# Designing a minibinder for an FHA domain-containing protein

The target is an FHA domain-containing protein from an Actinomycetales bacterium.

Target sequence: MPPNPHVFWTPRPVLGRLVCSNGDVFVLDRGLVLGRSPVIPDGHQGDVPNLVKLVDHTLEISSQHVEIRLDHWMVLAIDLGSTNGTDVRAPGREPVRLVPGVPELLEPGAVVSLADVLTLTFEVW

Starting binder: MNYFERQFAELARGPLLLREMEDLFRKYPRDDRFARRAARRLYRLYRRLGFRDPEVIRLFEDRLQ

Folding the sequences together gives this model.
């Protein structure tokens, strides 16, 4: 896609990182789609997300499990219709089960749990 | 200062933070809870880093009333 000259004046900021319980670290300079066989969601707009293939021998993580979307300095988690669900726990609070397709704001320190198999911790550094 | 805060400060030194916040507030209703929480966090950071542009302060405070 050819660059838009006006876009050169508003580079995407680095909003932090997600630290996965498997040891991987994902820098939040663009969105992510995570799952066992992730694809770009239908109707996606904006920057192309990084597709993060998660290894899960228990097969409890869905092929398209959760999307991390960046919007105006907000980091949003969206469950993609996962079979076993996505939970978000903000620091000092009880976990909330995501409603599929409904964005949930991640604050620094939030932990996203995929099917109780893997976690992603949102860190700013 | 962490990397997030450094990037925020760069935007705050120029006109880009105001533009970004105006765009966010235009996109979301005043009572959108996530946009309000994000704005509150960013306004706290803005003040903690010592920025004092009256137009930026007015934008945040008008939104967060």
């Amino acid at each position: 896609m050819p660059p838009n000259p006006h876009v050169f004046w508003t580079p995407r900021p680095v909003l932090g990182r997600l630290v996965c319980s498997n040891g991987d670290v994902f820098v939040l300079d663009r969105g992510l789609v995570l799952g066992r066989s992730p694809v770009i969601p239908d109707g996606h707009q904006g920057d192309v997300p990084n597709l993060v293939k998660l290894v899960d021998h228990t097969l409890e993580i869905s092929s398209q499990h959760v999307e991390i979307r960046l919007d105006h300095w907000m980091v949003l988690a969206i469950d993609l219709g996962s079979t076993n669900g996505t939970d978000v726990r903000a620091p000092g609070r009880e976990p909330v089960r995501l409603v599929p397709g409904v964005p949930e704001l991640l604050e620094p320190g939030a932990v996203v749990s995929l099917a109780d198999v893997l976690t992603l911790t949102f860190e700013v550094w | 200062m962490n990397y997030f805060e450094r990037q925020f400060a760069e935007l705050a030194r120029g006109p880009l933070l105001l533009r970004e916040m105006e765009d966010l507030f235009r996109k979301y209703p005043r009572d959108d809870r996530f946009a309000r929480r994000a704005a509150r966090r960013l306004y706290r950071l803005y003040r903690r880093l010592g920025f004092r542009d009256p137009e930026v302060i007015r934008l945040f405070e008008d939104r967060l009333q």

Every structure and binding outcome described here is a computational prediction, not a measurement.

## 1. Position 3

What does p.Tyr3Arg do in the binder's first helix?

Result: The mutant is predicted to bind more tightly and becomes the parent. Like tyrosine, arginine lies against target Trp125 and keeps a backbone hydrogen bond to it. Its long side chain also reaches target Val14, which may outweigh the loss of binder Phe4's backbone bond to Trp125.

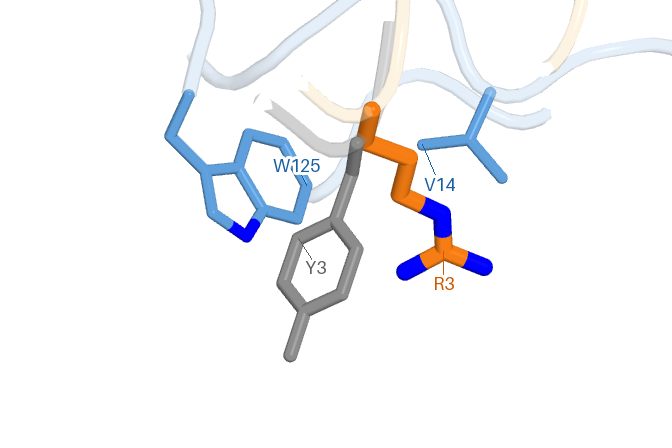
In p.Tyr3Arg, the old side chain is gray, the new one orange, and target Val14 and Trp125 blue. The close-ups each come from a single predicted structure, whose polar contacts are dashed; the text counts only contacts that most of the models share.

## 2. Position 20

How does the second helix respond to p.Glu20Asp?

Result: The predicted effect is strongly negative. Glutamate rests against target Trp73, whereas the mutant has no reliably modelled binding position. The charge is unchanged, so the shorter reach is a plausible cause.

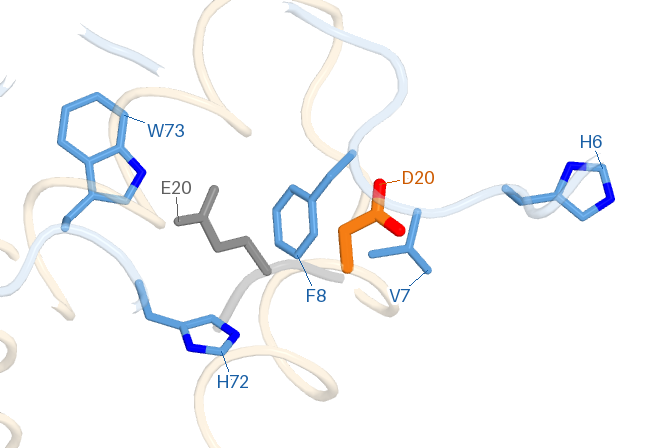
The p.Glu20Asp mutant is laid onto the parent's pose near target His72 and Trp73.

## 3. Positions 16 and 24

What follows from p.Leu16Tyr with p.Leu24Met, both in the second helix?

Result: The pair is superior by the score and is carried forward. Tyr16 only grazes target Thr10, as leucine did. Flexible Met24 keeps leucine's contact with target His72 and adds Trp73 and Met74, while binder Phe4 regains its backbone bond. Neither change can be credited alone.

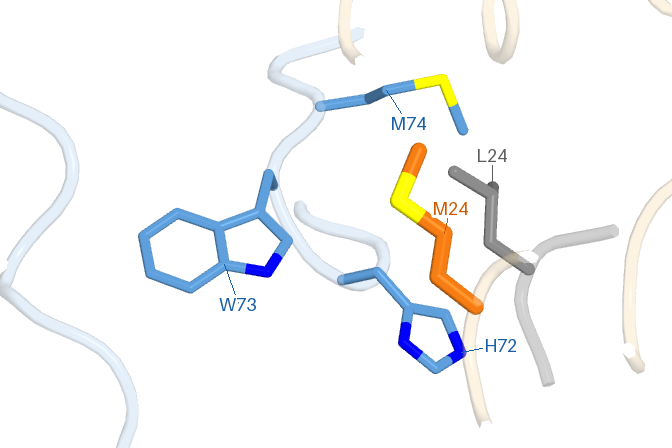
The change p.Leu24Met is shown with target His72, Trp73 and Met74.

## 4. Position 17

What happens with p.Leu17Phe, in the same helix?

Result: This mutant is predicted to bind far more weakly. Leucine touches target Trp73, but phenylalanine finds no lasting partner. Binder Glu20 and Met24 also lose Trp73, suggesting that the rigid ring unsettles the surrounding fit.

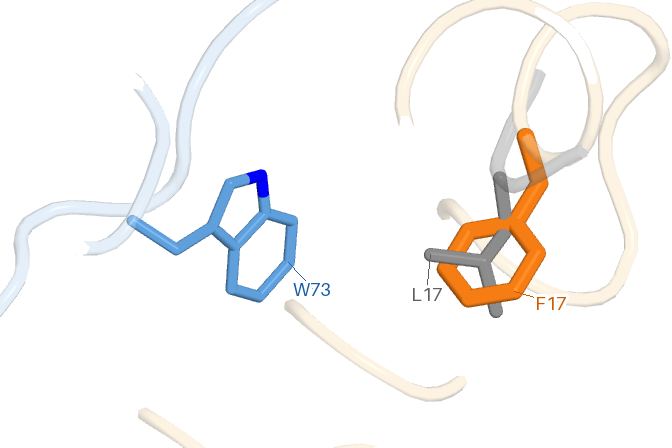
The change p.Leu17Phe is shown with target Trp73.

## 5. Positions 20 and 34

How does p.Glu20Arg fare alongside p.Phe34Tyr in the third helix?

Result: The mutant is far inferior by the score, and its placement is uncertain. In the parent, Glu20 hydrogen-bonds to target His72 and Trp73, and Phe34 meets target Glu104 and Leu105. Arginine cannot accept those bonds, though tyrosine's added hydroxyl may also matter.

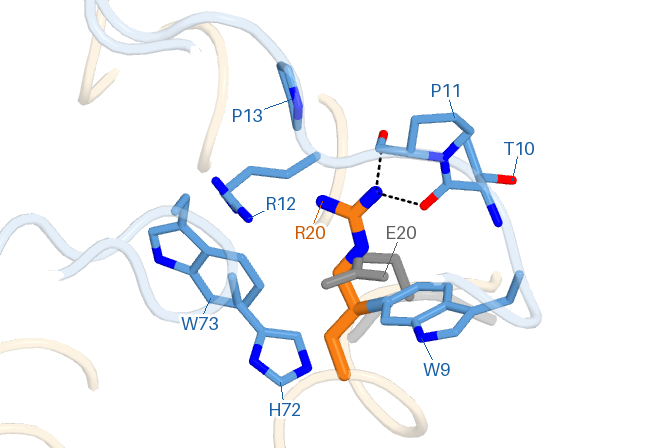
The change p.Glu20Arg is shown with target His72, Trp73 and the Trp9–Pro13 stretch.

## 6. Positions 2 and 19

What about p.Asn2His, in the opening loop, with p.Arg19Leu in the second helix?

Result: Together they are predicted to impair binding greatly. His2 keeps asparagine's contact with target Trp125 and adds Val124, while neither residue at 19 engages the target steadily. Binder Phe4 loses target Pro13 and Val124, so histidine may displace it, but the changes are not tested apart.

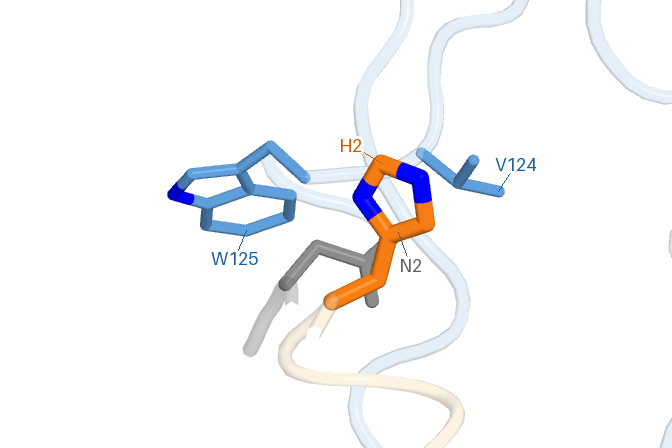
The change p.Asn2His is shown with target Val124 and Trp125.

## 7. Position 31

Does p.Asp31Ser, in the loop before the third helix, matter?

Result: Predicted binding is essentially unchanged, and the parent stays. Neither side chain holds a target contact. Elsewhere, losses around binder Phe4 accompany gains at target Asp71, Trp73 and Met74.

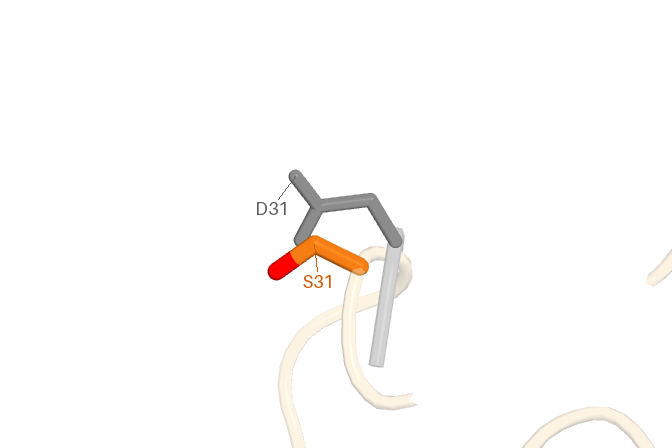
The change p.Asp31Ser is shown with the old binder laid onto the new pose and no target residue close enough to draw.

## 8. Position 34

What does p.Phe34Met do in the third helix?

Result: The predicted effect is strongly positive, making this the parent. Methionine retains phenylalanine's contacts with target Glu104 and Leu105 and adds Leu76 and Pro103. A flexible chain probably follows this largely hydrophobic surface better than a flat ring, although binder Phe4, Met21 and Met24 lose contact with target Trp73.

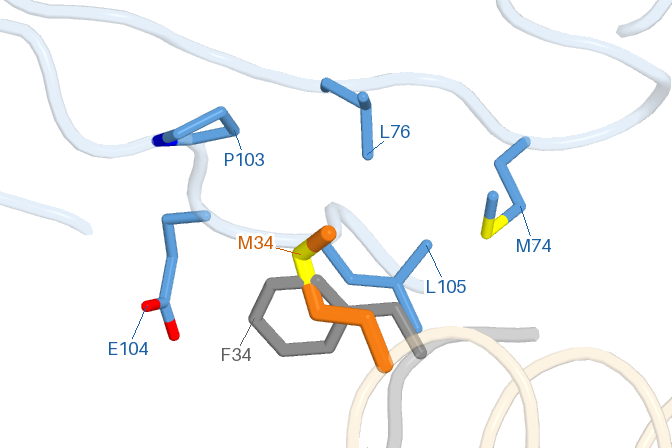
The change p.Phe34Met is shown with target Met74, Leu76, Pro103, Glu104 and Leu105.

## 9. Positions 3 and 4

How does the first helix take p.Arg3Gln with p.Phe4Leu?

Result: Much weaker binding is predicted. Gln3 preserves arginine's contacts with target Trp125. Leu4 keeps target Leu15 and gains Trp73, but gives up Pro13, Val124 and the backbone bond to Trp125. The missing ring is a likely, though unisolated, cause.

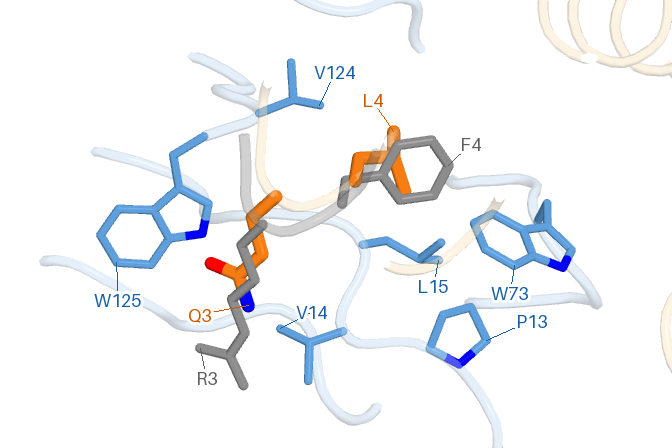
The changes p.Arg3Gln and p.Phe4Leu are shown with target Pro13, Leu15, Trp73, Val124 and Trp125.

## 10. Positions 4 and 16

What comes of p.Phe4Asn with p.Tyr16Phe?

Result: By the score, the mutant is far inferior. Small, polar Asn4 only skims the hydrophobic patch that phenylalanine covers. Tyr16 lies against target Trp9 and Pro11 in this parent, whereas Phe16 merely brushes target Phe8 and Thr10. Either loss could contribute.

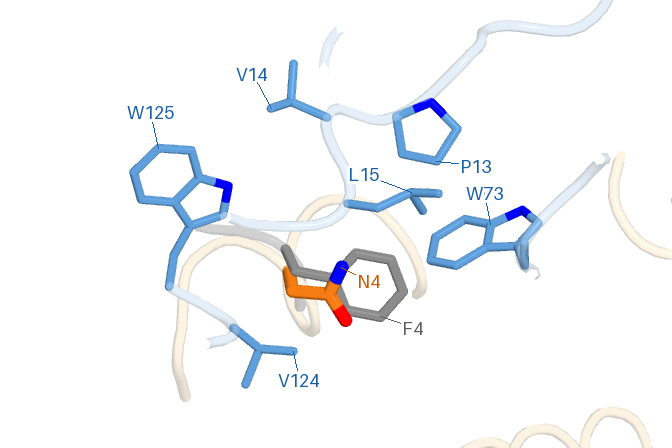
The change p.Phe4Asn is shown with target Pro13, Leu15, Trp73, Val124 and Trp125.

## 11. Positions 38 and 52

What is the effect of p.Ala38Ser, in the third helix, with p.Arg52Ser in the following loop?

Result: The pair is predicted to improve binding and joins the parent. Serine sits against target Met74 just as Ala38 does, and position 52 has no stable target contact before or after. The contacts do not explain the gain.

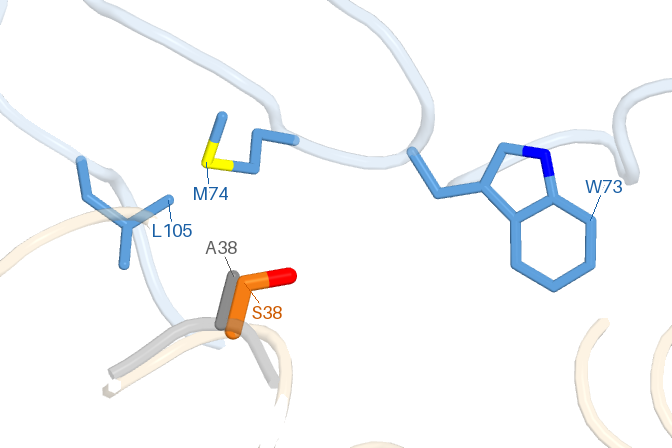
The change p.Ala38Ser is shown with target Trp73, Met74 and Leu105.

## 12. Position 42

How does p.Leu42Gln, further along the third helix, perform?

Result: It is predicted to impair binding severely. Leucine leans on target Trp73, and with glutamine no dependable arrangement emerges. A polar amide is probably a poor substitute against this aromatic surface.

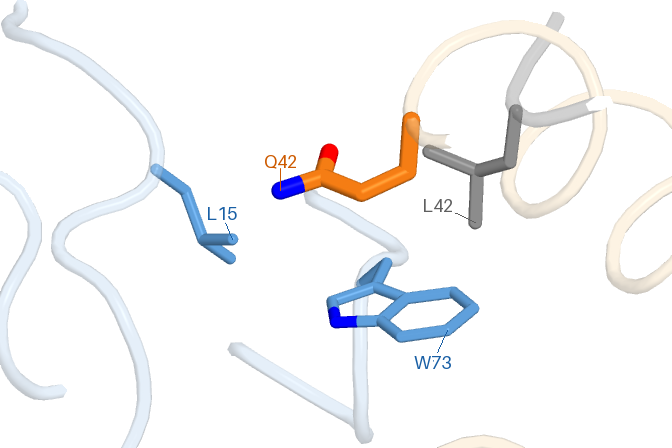
The change p.Leu42Gln is shown with target Leu15 and Trp73.

## 13. Position 42

And p.Leu42Val?

Result: The predicted effect is strongly negative. Valine loses the contact with target Trp73, and hydrogen bonds from binder Phe4 and Glu20 disappear too. Taken with glutamine, this suggests that the position needs both leucine's reach and its nonpolar character.

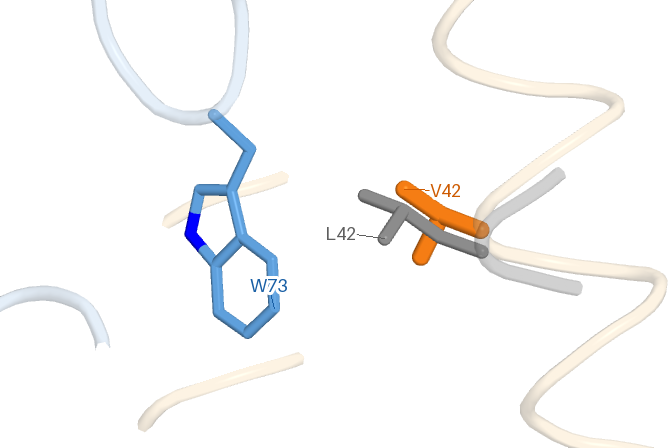
The change p.Leu42Val is shown with target Trp73.

## 14. Position 20

What does p.Glu20Lys do?

Result: The mutant is far inferior by the score and cannot be placed with confidence. Glutamate hydrogen-bonds to target His72 and touches Trp73. With aspartate, arginine and lysine all appearing in poor mutants, both length and an acidic tip seem to matter.

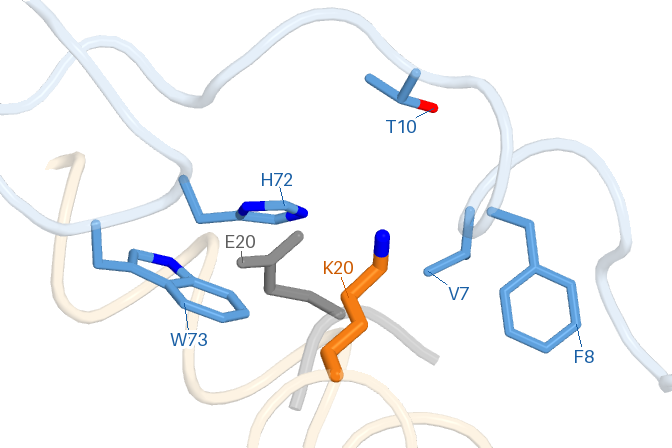
The change p.Glu20Lys is shown with target Thr10, His72 and Trp73.

## 15. Positions 11 and 23

How do p.Leu11Tyr, in the first helix, and p.Asp23Val, in the second, combine?

Result: The mutant is predicted to bind much more weakly. Leu11 fits against target Pro11, Pro13 and Trp73. Tyrosine keeps Trp73, reaches Thr10 and hydrogen-bonds to Pro11's backbone, but no longer packs against the prolines. Val23 settles on target His72, which aspartate only grazes. Binder Phe4 loses its backbone bond, perhaps because tyrosine's bulk shifts the helix, though valine may share the blame.

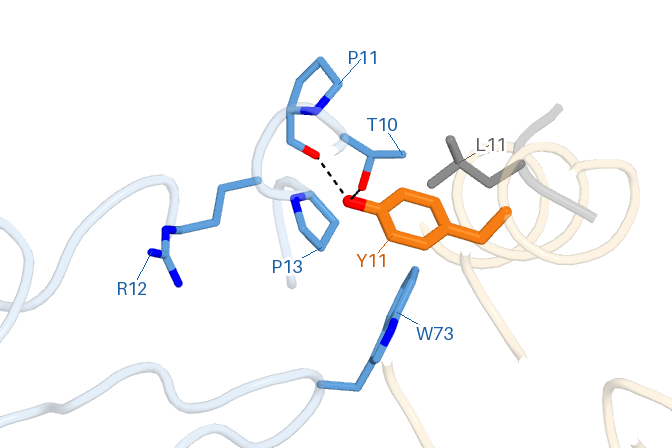
The change p.Leu11Tyr is shown with target Thr10, Pro11, Pro13 and Trp73.

## 16. Positions 7 and 11

What happens with p.Gln7Tyr and p.Leu11Ala in the first helix?

Result: A large loss of binding is predicted. Tyr7 keeps target Pro13 and gains Trp73, but lacks glutamine's hydrogen bond to the Val14 backbone. Ala11 loses both target prolines and scarcely reaches Trp73. Either the lost bond or the lost packing could be responsible.

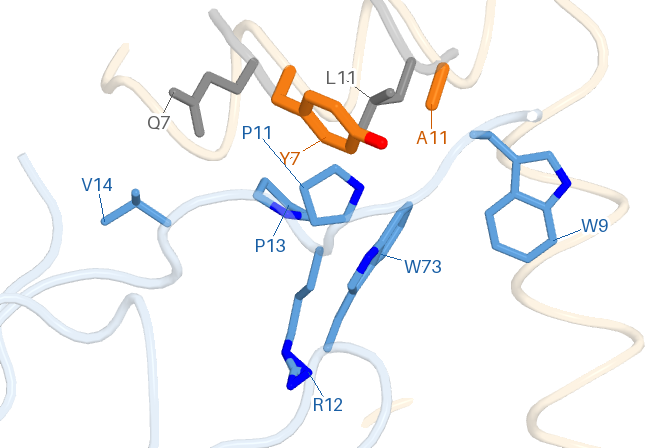
The changes p.Gln7Tyr and p.Leu11Ala are shown with target Pro11, Pro13, Val14 and Trp73.

## What this target wants from a binder

The best design is mutant 11, carrying p.Tyr3Arg, p.Leu16Tyr, p.Leu24Met, p.Phe34Met, p.Ala38Ser and p.Arg52Ser. It is predicted to bind far more tightly than the start, with a confidently modelled interface.

Final binder: MNRFERQFAELARGPYLLREMEDMFRKYPRDDRMARRSARRLYRLYRRLGFSDPEVIRLFEDRLQ

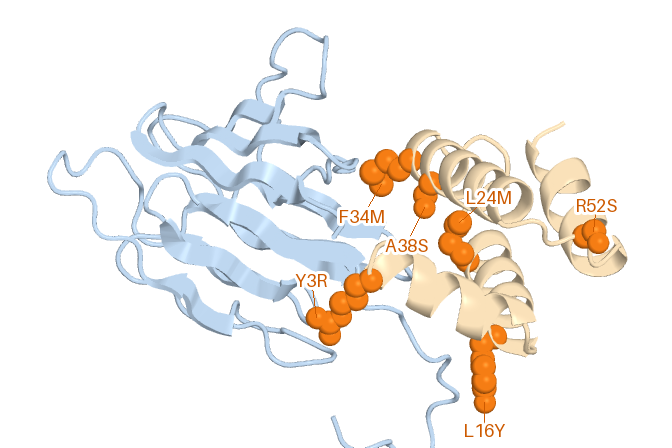
The final complex shows the target in pale blue, the binder in pale orange and the changed side chains as orange spheres.

The predictions favor surrounding target Trp73 with closely fitted side chains: binder Phe8, leucines at 11, 17 and 42, and Glu20, which also hydrogen-bonds to target His72. They favor flexible Met34 against target Leu76 and Pro103–Leu105. In the first helix they favor Arg3 beside target Trp125 and, on evidence from paired changes, aromatic Phe4 and hydrogen-bonding Gln7.

Binder Lys27 and Tyr28 pair with target Asp71, and binder Arg37 with target Glu107, although these positions are never varied.

The predictions argue against shortening or reversing the charge of binder Glu20, putting a ring at 17, or making 42 smaller or polar. Less directly, they disfavor shrinking Phe4 or resizing Leu11.